# Antibody Fv variants against E. coli lipoprotein YghG

Target, Escherichia coli lipoprotein YghG: CASHNENASLLAKKQAQNISQNLPIKSAGYTLVLAQSSGTTVKMTIISEAGTQTTQTPDAFLTSYQRQMCADPTVKLMITEGINYSITINDTRTGNQYQRKLDRTTCGIVKA

Starting Fv: VH: QVQLVQSGAEVKKPGASVKVSCKGSGYTFTDSNIHWVRQAPGQRLEWIGEIQPEDGFTRYNQKFKGRVTLTVDISASTAYMELSSLRSEDTAVYYCARFDYRERAFDIWGQGTLVTVSS VL: DVVMTQSPLSLPVTPGEPASISCRSSQSLLAQDGDNDLNWYLQKPGQSPQLLIYGASDRASGVPDRFSGSGSGTDFTLKISRVEAEDVGVYYCMQLLYDPPTFGQGTKVEIK

This is the structural model for those sequences.
């Protein structure tokens, strides 16, 4: 059978394509606008929307998003297969960028 | 042991600038953002801003925007805070702190740097 | 700005007795993942602040179990089950879910 890395690269590409078919996705003043693959990485790009007021900070949103993704059964399976996720928030109000990598280590393979 | 060690106390006249250093050791400096917080005598703690060492990204409290600049020297594992156009109300102890993104908290603090602004 | 209000501001206690400190926020501190983004710090005399509690109720590494945090939304409590001499200092609650991050006024705990 193909090497684990080759299988992971194919899965990352398929995962990115599947996510892309559902875009854009809006939640809590943030919008997921792009999903692409690079090797075994699924790259996800989120933008902040012009909120009317007290949108929680990009860092707080990213931490919540990471926790929810790391609990998701599909994401757990993908990480087990050698995929990782690179999640980037581009804060359009400030031009600043926030990034979080999700893998076996950063999702803490143990339950939350 | 994880530590943040700050530069020594400073006495400045109004209108001057001050630059405080914060050297991290015992951890990978680029893994964590450094925040800056001050405490004027008898006042509550006040957040100044943050810097991400990996790429130099900064975020500032709007109260200080235009007067504060945060920088890093990765090779020296050191963060810097520069505050310009000093006023007497800027007299405070200035702290750097390491942000732990999993806890969403400041888990390590520097010892503090007293900046006194007097004529 | 999110206003953090502590009560009491001064708390003299007899060693061995319990202590309780209240913190209220002007906005809910409930993050998108359902966690409460509320921290407690202790600043002992002549020292920098040290982290005691994060996520409203989780003890930081090395913090004795006599310290406990509770609460949700806008109302939070820090309890010390049996105050020791080393517990004297000023206790602060803090949020960084909304910009700018803000602290409470502090509660000075001292031995009678």
């Amino acid at each position: 059978c193909a090497s684990h890395n080759e299988n992971a690269s194919l899965l990352a590409k398929k995962q990115a394509q599947n996510i892309s078919q559902n875009l854009p996705i809006k939640s809590a003043g943030y919008t997921l606008v792009l999903a692409q693959s690079s090797g075994t990485t699924v790259k996800m790009t989120i933008i902040s929307e012009a909120g009317t007021q007290t949108t929680q900070t990009p860092d707080a949103f990213l931490t919540s998003y990471q926790r929810q993704m790391c609990a998701d059964p599909t994401v757990k399976l993908m990480i087990t297969e050698g995929i990782n996720y690179s999640i980037t928030i581009n804060d359009t109000r400030t031009g600043n960028q926030y990034q979080r990598k999700l893998d076996r280590t950063t999702c803490g393979i143990v339950k939350a | 042991q994880v530590q943040l060690v700050q530069s020594g106390a400073e006495v400045k006249k109004p209108g001057a600038s001050v630059k405080v250093s914060c050297k991290g050791s015992g951890y990978t400096f680029t893994d964590s953002n450094i925040h800056w917080v001050r405490q004027a005598p008898g006042q509550r703690l006040e957040w100044i801003g943050e810097i991400q060492p990996e790429d130099g990204f900064t975020r500032y409290n709007q109260k200080f925007k235009g007067r504060v600049t945060l920088t890093v020297d990765i090779s020296a594992s050191t963060a810097y805070m520069e505050l310009s156009s000093l006023r007497s109300e800027d007299t405070a102890v200035y702290y750097c702190a390491r942000f732990d993104y999993r806890e969403r908290a400041f888990d390590i603090w520097g010892q503090g740097t007293l900046v006194t602004v007097s004529s | 700005d999110v206003v953090m209000t502590q009560s009491p501001l001064s708390l003299p206690v007899t060693p061995g007795e319990p202590a309780s400190i209240s913190c209220r926020s002007s906005q809910s501190l409930l993050a998108q993942d359902g966690d409460n983004d509320l921290n407690w710090y202790l600043q002992k005399p002549g020292q920098s602040p040290q982290l005691l509690i994060y996520g409203a109720s989780d003890r930081a590494s090395g913090v004795p179990d006599r310290f406990s945090g509770s609460g949700s939304g806008t109302d939070f409590t820090l309890k010390i089950s049996r105050v020791e001499a080393e517990d004297v200092g000023v206790y602060y609650c803090m949020q960084l879910l909304y910009d700018p991050p803000t602290f409470g006024q502090g509660t000075k705990v001292e031995i009678k």

HC and LC mark the binder's heavy and light chains, each numbered sequentially rather than by an antibody scheme. All structures and outcomes here are predicted, and none is measured.

The site centres on a target helix bearing D59, A60, T63, S64, R67 and Q68. In the starting design, CDR-L1 meets target S64, R67 and Q68, while CDR-L3 follows the preceding target loop, T54 to T57. CDR-H3 spans the helix and target R100, and CDR-H2 rests against target N96 and Y98.

## 1. LC L30H + LC Y98T

Assessed LC L30H + LC Y98T; the binder is predicted to fall far short of the starting design. Originally, the LC L30 backbone hydrogen-bonds to target Q56, and LC Y98 lies along target T54 to Q56, also bonding to Q56. The variant has no reliable placement. Threonine probably covers less of this loop than tyrosine, though either replacement could be responsible.

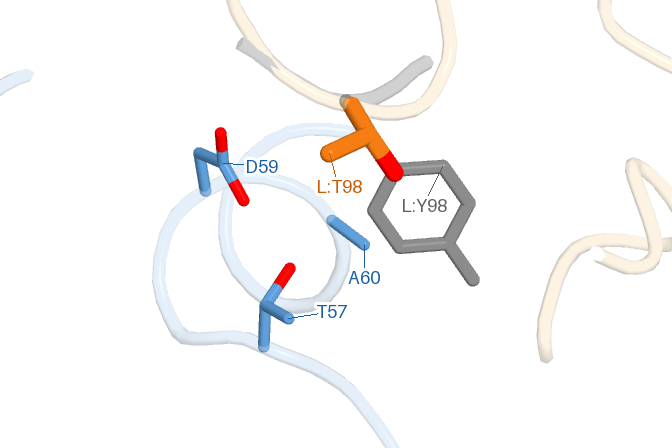
LC Y98T near target T57, D59 and A60, with the old binder overlaid on the new pose (old side chain gray, new orange, target blue). Throughout, dashed lines are the polar contacts of just the one model drawn; the text follows the consensus of the predictions, so the two can differ.

## 2. LC D33L

With LC D33L installed, the design is expected to prove a far inferior binder to the start. In CDR-L1, LC D33 hydrogen-bonds to target S64 through both backbone and side chain, and forms a salt bridge with target R67. Leucine has a similar shape but no charge or polar tip, which may explain why the modelled complex becomes uncertain.

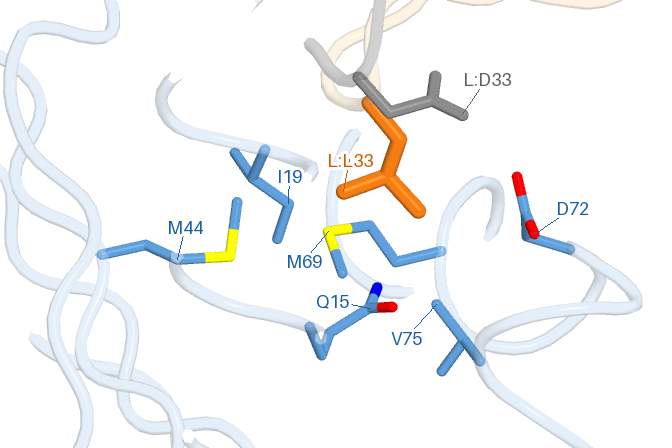
LC D33L, with the old binder overlaid on the new pose, near target Q15, I19, M69 and D72.

## 3. HC F99N + LC A31H

Carrying HC F99N + LC A31H, the binder forms a predicted interaction far weaker than that of the start. HC F99 in CDR-H3 originally leans against target D59, while LC A31 in CDR-L1 only grazes target Q56 and S64. No dependable binding geometry emerges. Lost aromatic bulk and crowding by histidine are both plausible causes.

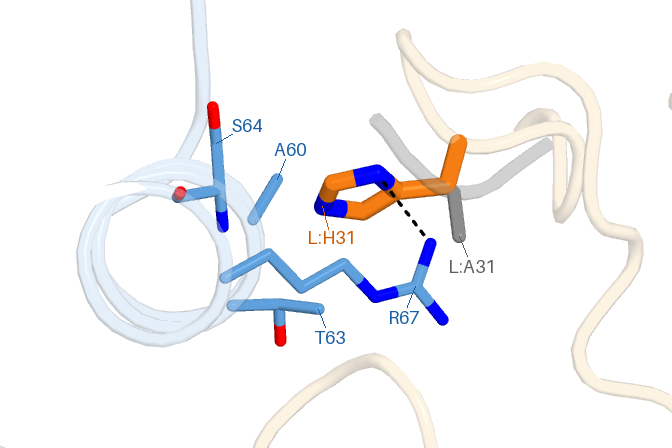
LC A31H, with the old binder overlaid on the new pose, near target A60, T63, S64 and R67.

## 4. LC Y98Q

LC Y98Q is expected to weaken binding greatly relative to the start. Glutamine could in principle still hydrogen-bond to target Q56, but it lacks the flat ring that covers target T54 to Q56. The new contacts are too uncertain to read, yet this single replacement suggests that the ring matters.

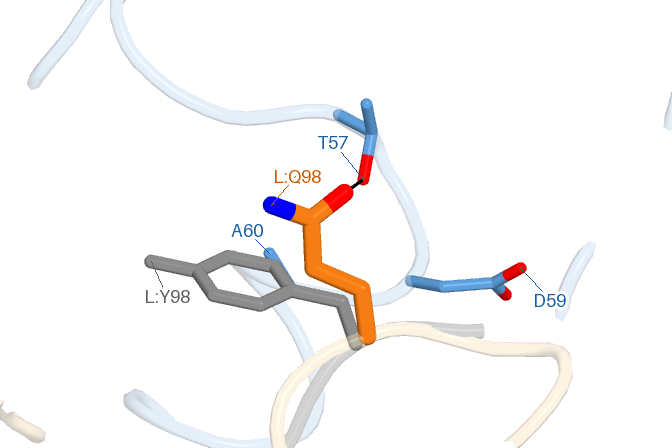
LC Y98Q, with the old binder overlaid on the new pose, near target T57, D59 and A60.

## 5. LC L30S + LC L97S

With LC L30S + LC L97S in place, the modelled binder greatly underperforms the start. LC L97 in CDR-L3 sits against target Q56 and pairs backbones with target T57, and LC L30 also bonds through its backbone. Serines retain those backbone groups, yet the Fv cannot be placed reliably. Leucine bulk at one or both positions may hold the loops in shape.

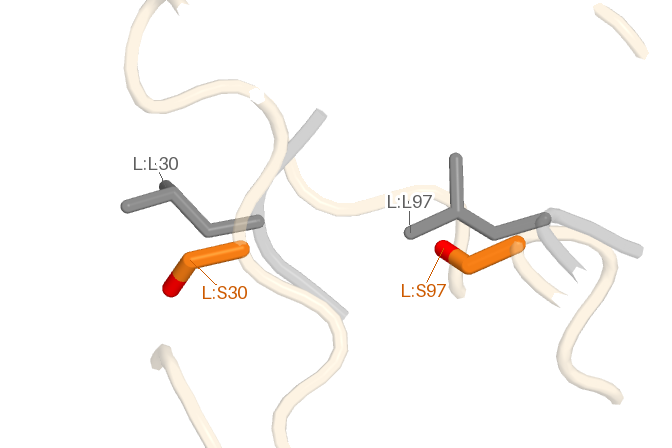
LC L30S + LC L97S, with the old binder overlaid on the new pose and no target residue within drawing range.

## 6. HC F57Y + HC T58A

Assessed HC F57Y + HC T58A; the binder is predicted to perform about like the start. In CDR-H2, HC Y57 gains a hydrogen bond to target N96 but leaves target Y98, and HC position 58 loses its backbone bond to target N96. Elsewhere, LC D35 and LC D58 reach target K111, while LC D99 leaves target T57. These changes seem to cancel, and the start remains the best design so far.

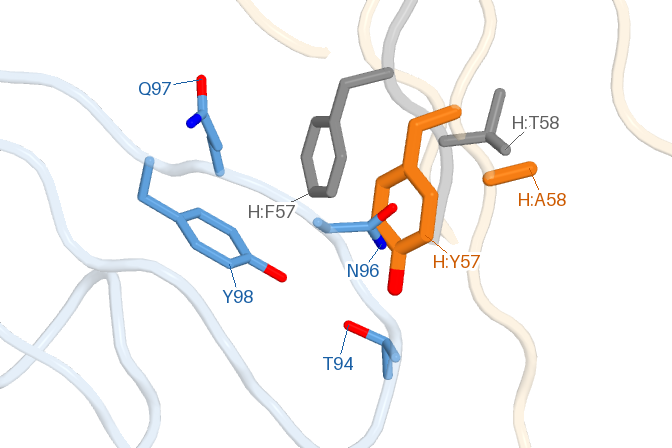
HC F57Y + HC T58A beside target T94, N96, Q97 and Y98.

## 7. HC N33K

With HC N33K installed, the design is expected to prove a better binder than the start. HC N33 in CDR-H1 has no consistent target partner, whereas the longer, positive lysine forms a salt bridge with target D59, the likely source of the gain. LC D33 and LC D35 also settle against target R67 and K111, respectively, while LC D99 leaves target T57. The replacement is carried forward.

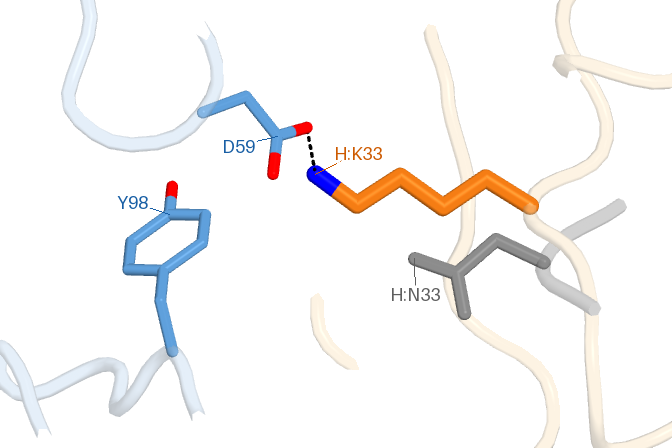
HC N33K beside target D59 and Y98.

## 8. HC R104V + LC D37F

Carrying HC R104V + LC D37F, the binder forms a computed interaction far weaker than that of the best design so far. HC R104 in CDR-H3 lies across target A60 and T63, while LC D37 in CDR-L1 makes no lasting target contact. The new arrangement is unresolved. Valine may be too short to reach the helix, or phenylalanine may crowd its neighbours.

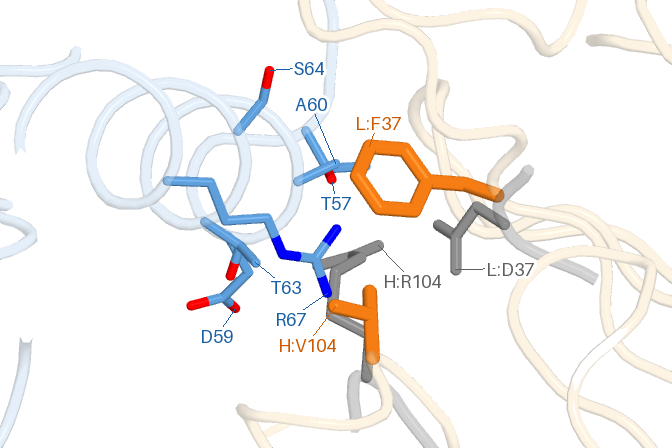
HC R104V + LC D37F near target D59, A60, T63 and R67.

## 9. LC Q32D + LC D33F

LC Q32D + LC D33F is expected to weaken binding sharply against the best design so far. LC Q32 in CDR-L1 nestles against target A28 and F61, hydrogen-bonds to target Q56, and bonds through its backbone to target S64 and Q68. Aspartate shortens that reach, while phenylalanine removes a charged partner of target R67. Either could explain the lack of a credible complex.

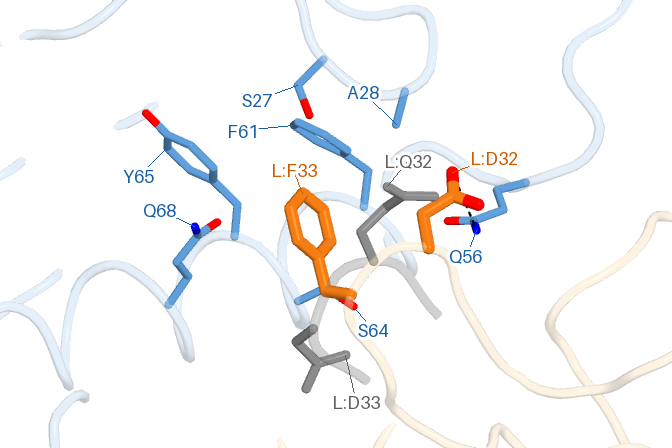
LC Q32D + LC D33F near target A28, Q56, F61, S64 and Q68.

## 10. HC F57N + LC L96N

With HC F57N + LC L96N in place, the binder is predicted to outperform the best design so far. HC N57 still touches target N96 and adds a hydrogen bond to the target Q97 backbone, while the HC T58 backbone bonds to target N96. In CDR-L3, LC N96 brushes target T57, as leucine does, and now target A60. A small amide plausibly suits the target strand, but neither replacement is tested alone. Both are kept.

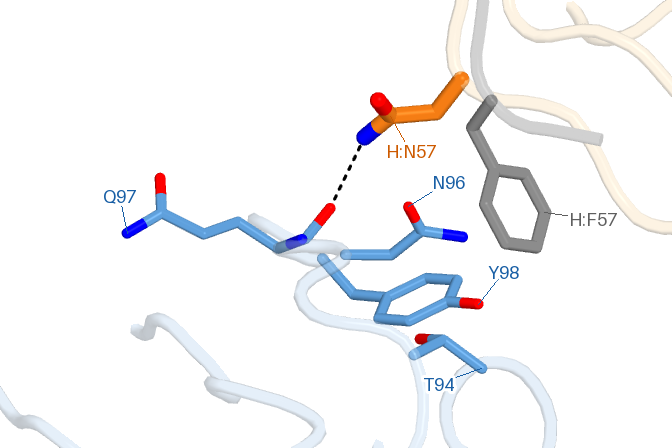
HC F57N beside target T94, N96, Q97 and Y98.

## 11. HC E50R + HC Y101E

Assessed HC E50R + HC Y101E; the modelled binder outperforms the best design so far. In CDR-H2, HC R50 replaces an unengaged acid and forms a salt bridge with target D59. Where HC Y101 simply rests on target R100, glutamate pairs with its charge and hydrogen-bonds to target T63. HC R102 gains contact with target K111, and LC D99 with target T57.

In exchange, HC K33 loses its salt bridge and sits near the like charge of target R100, and HC N57 and HC T58 let go of target N96. The new charge pairs apparently outweigh these costs, and both replacements are carried forward.

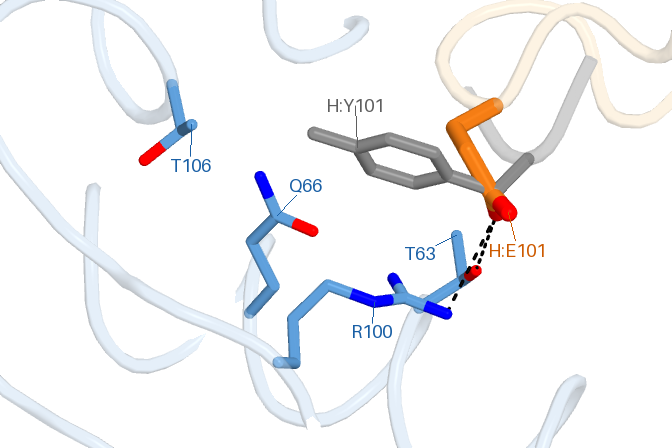
HC Y101E beside target T63, Q66, R100 and T106.

## 12. HC K33E + LC Q32D

With HC K33E + LC Q32D installed, the binder is expected to prove far inferior to the best design so far. Glutamate might relieve repulsion from target R100, but could also repel target D59. LC Q32D again puts contacts with target A28, Q56 and F61 at risk. With no trustworthy geometry, the cause stays open.

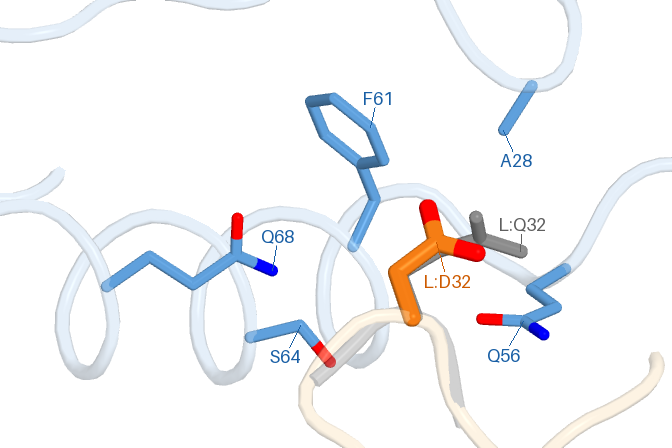
LC Q32D near target A28, Q56, F61, S64 and Q68.

## 13. HC R104F + LC D35E

Carrying HC R104F + LC D35E, the binder forms a predicted interaction much weaker than that of the best design so far. HC F104 keeps contact with target A60 and T63 and adds target D59. In CDR-L1, LC D35 has salt bridges to target R67 and K111, whereas LC E35 merely touches R67.

LC D37 gains a bridge to target R67 and LC Q32 a bond to target Q68, but HC N57, HC E101 and HC R102 lose hydrogen bonds. The longer acid, the ring or both may shift the fit.

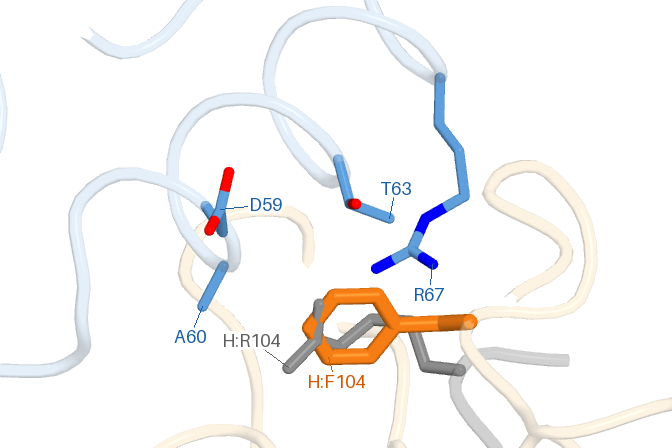
HC R104F beside target D59, A60, T63 and R67.

## 14. LC D33Y

LC D33Y is expected to weaken binding severely compared with the best design so far. Tyrosine can hydrogen-bond, but it cannot replace the salt bridge to target R67 and is probably too large beside target S64. Where this variant would sit is unclear.

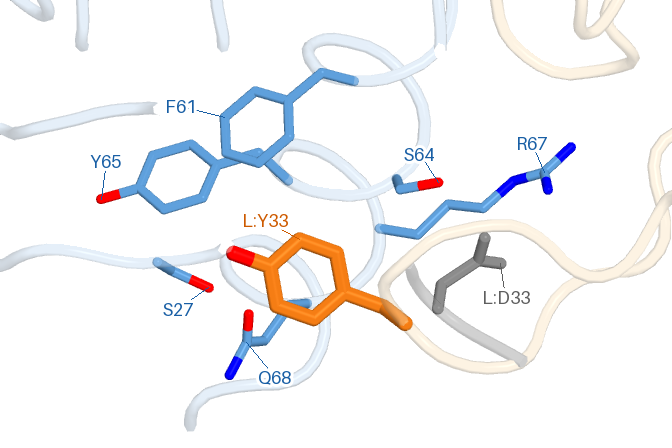
LC D33Y near target F61, S64, Y65, R67 and Q68.

## 15. LC D33H

With LC D33H in place, the binder is predicted to fall far below the best design so far. Histidine hydrogen-bonds to target S64 and R67, but the salt bridge and the contact with target Q68 disappear. HC D31 engages target K111, while HC N57 loses target Q97 and HC R102 loses target I109 and K111. Hydrogen bonding alone seems a poor substitute for a compact negative charge.

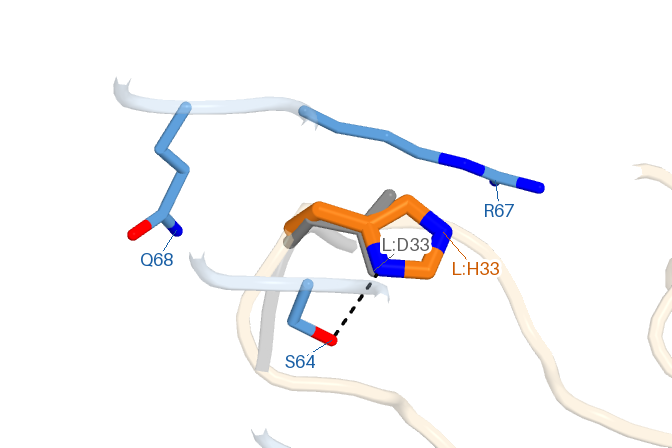
LC D33H beside target S64, R67 and Q68.

## Overall best design

Design 11 is the overall best, with predicted binding far better than the start. It carries HC N33K + HC E50R + HC F57N + HC Y101E + LC L96N, and its interface is modelled with confidence.

Final Fv: VH: QVQLVQSGAEVKKPGASVKVSCKGSGYTFTDSKIHWVRQAPGQRLEWIGRIQPEDGNTRYNQKFKGRVTLTVDISASTAYMELSSLRSEDTAVYYCARFDERERAFDIWGQGTLVTVSS VL: DVVMTQSPLSLPVTPGEPASISCRSSQSLLAQDGDNDLNWYLQKPGQSPQLLIYGASDRASGVPDRFSGSGSGTDFTLKISRVEAEDVGVYYCMQNLYDPPTFGQGTKVEIK

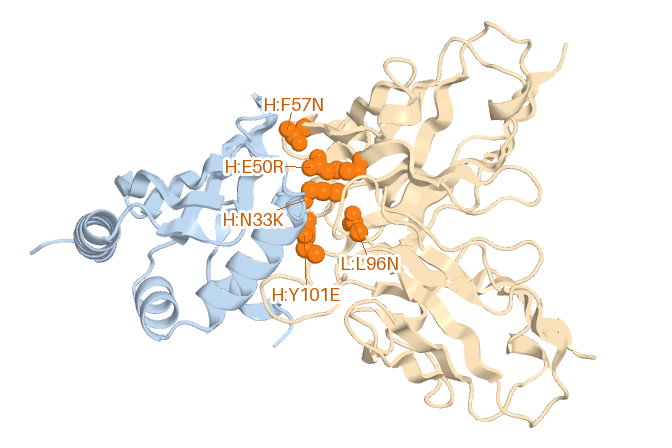
The final complex, with the target pale blue, the binder pale orange and side chains that differ from the start as orange spheres.

## What this target wants

On the light chain, the predictions favor aspartate at LC 33 against target S64 and R67, and tyrosine at LC 98 along target T54 to Q56. Paired replacements suggest, less directly, keeping LC Q32 near target F61, LC D35 between target R67 and K111, and leucines at LC 30 and LC 97.

On the heavy chain, they favor positive charge facing target D59, supplied first by HC K33 and finally by HC R50 and HC R59. They also favor an acid at HC 101 facing target R100 and a small amide at HC 57 beside target Q97, although each is tested only in a pair. HC R102 and HC R104 provide long side chains that lie against the target surface.

Above all, the predictions argue against hydrophobic or aromatic residues at LC 33 and against trading the LC Y98 ring for a smaller polar side chain.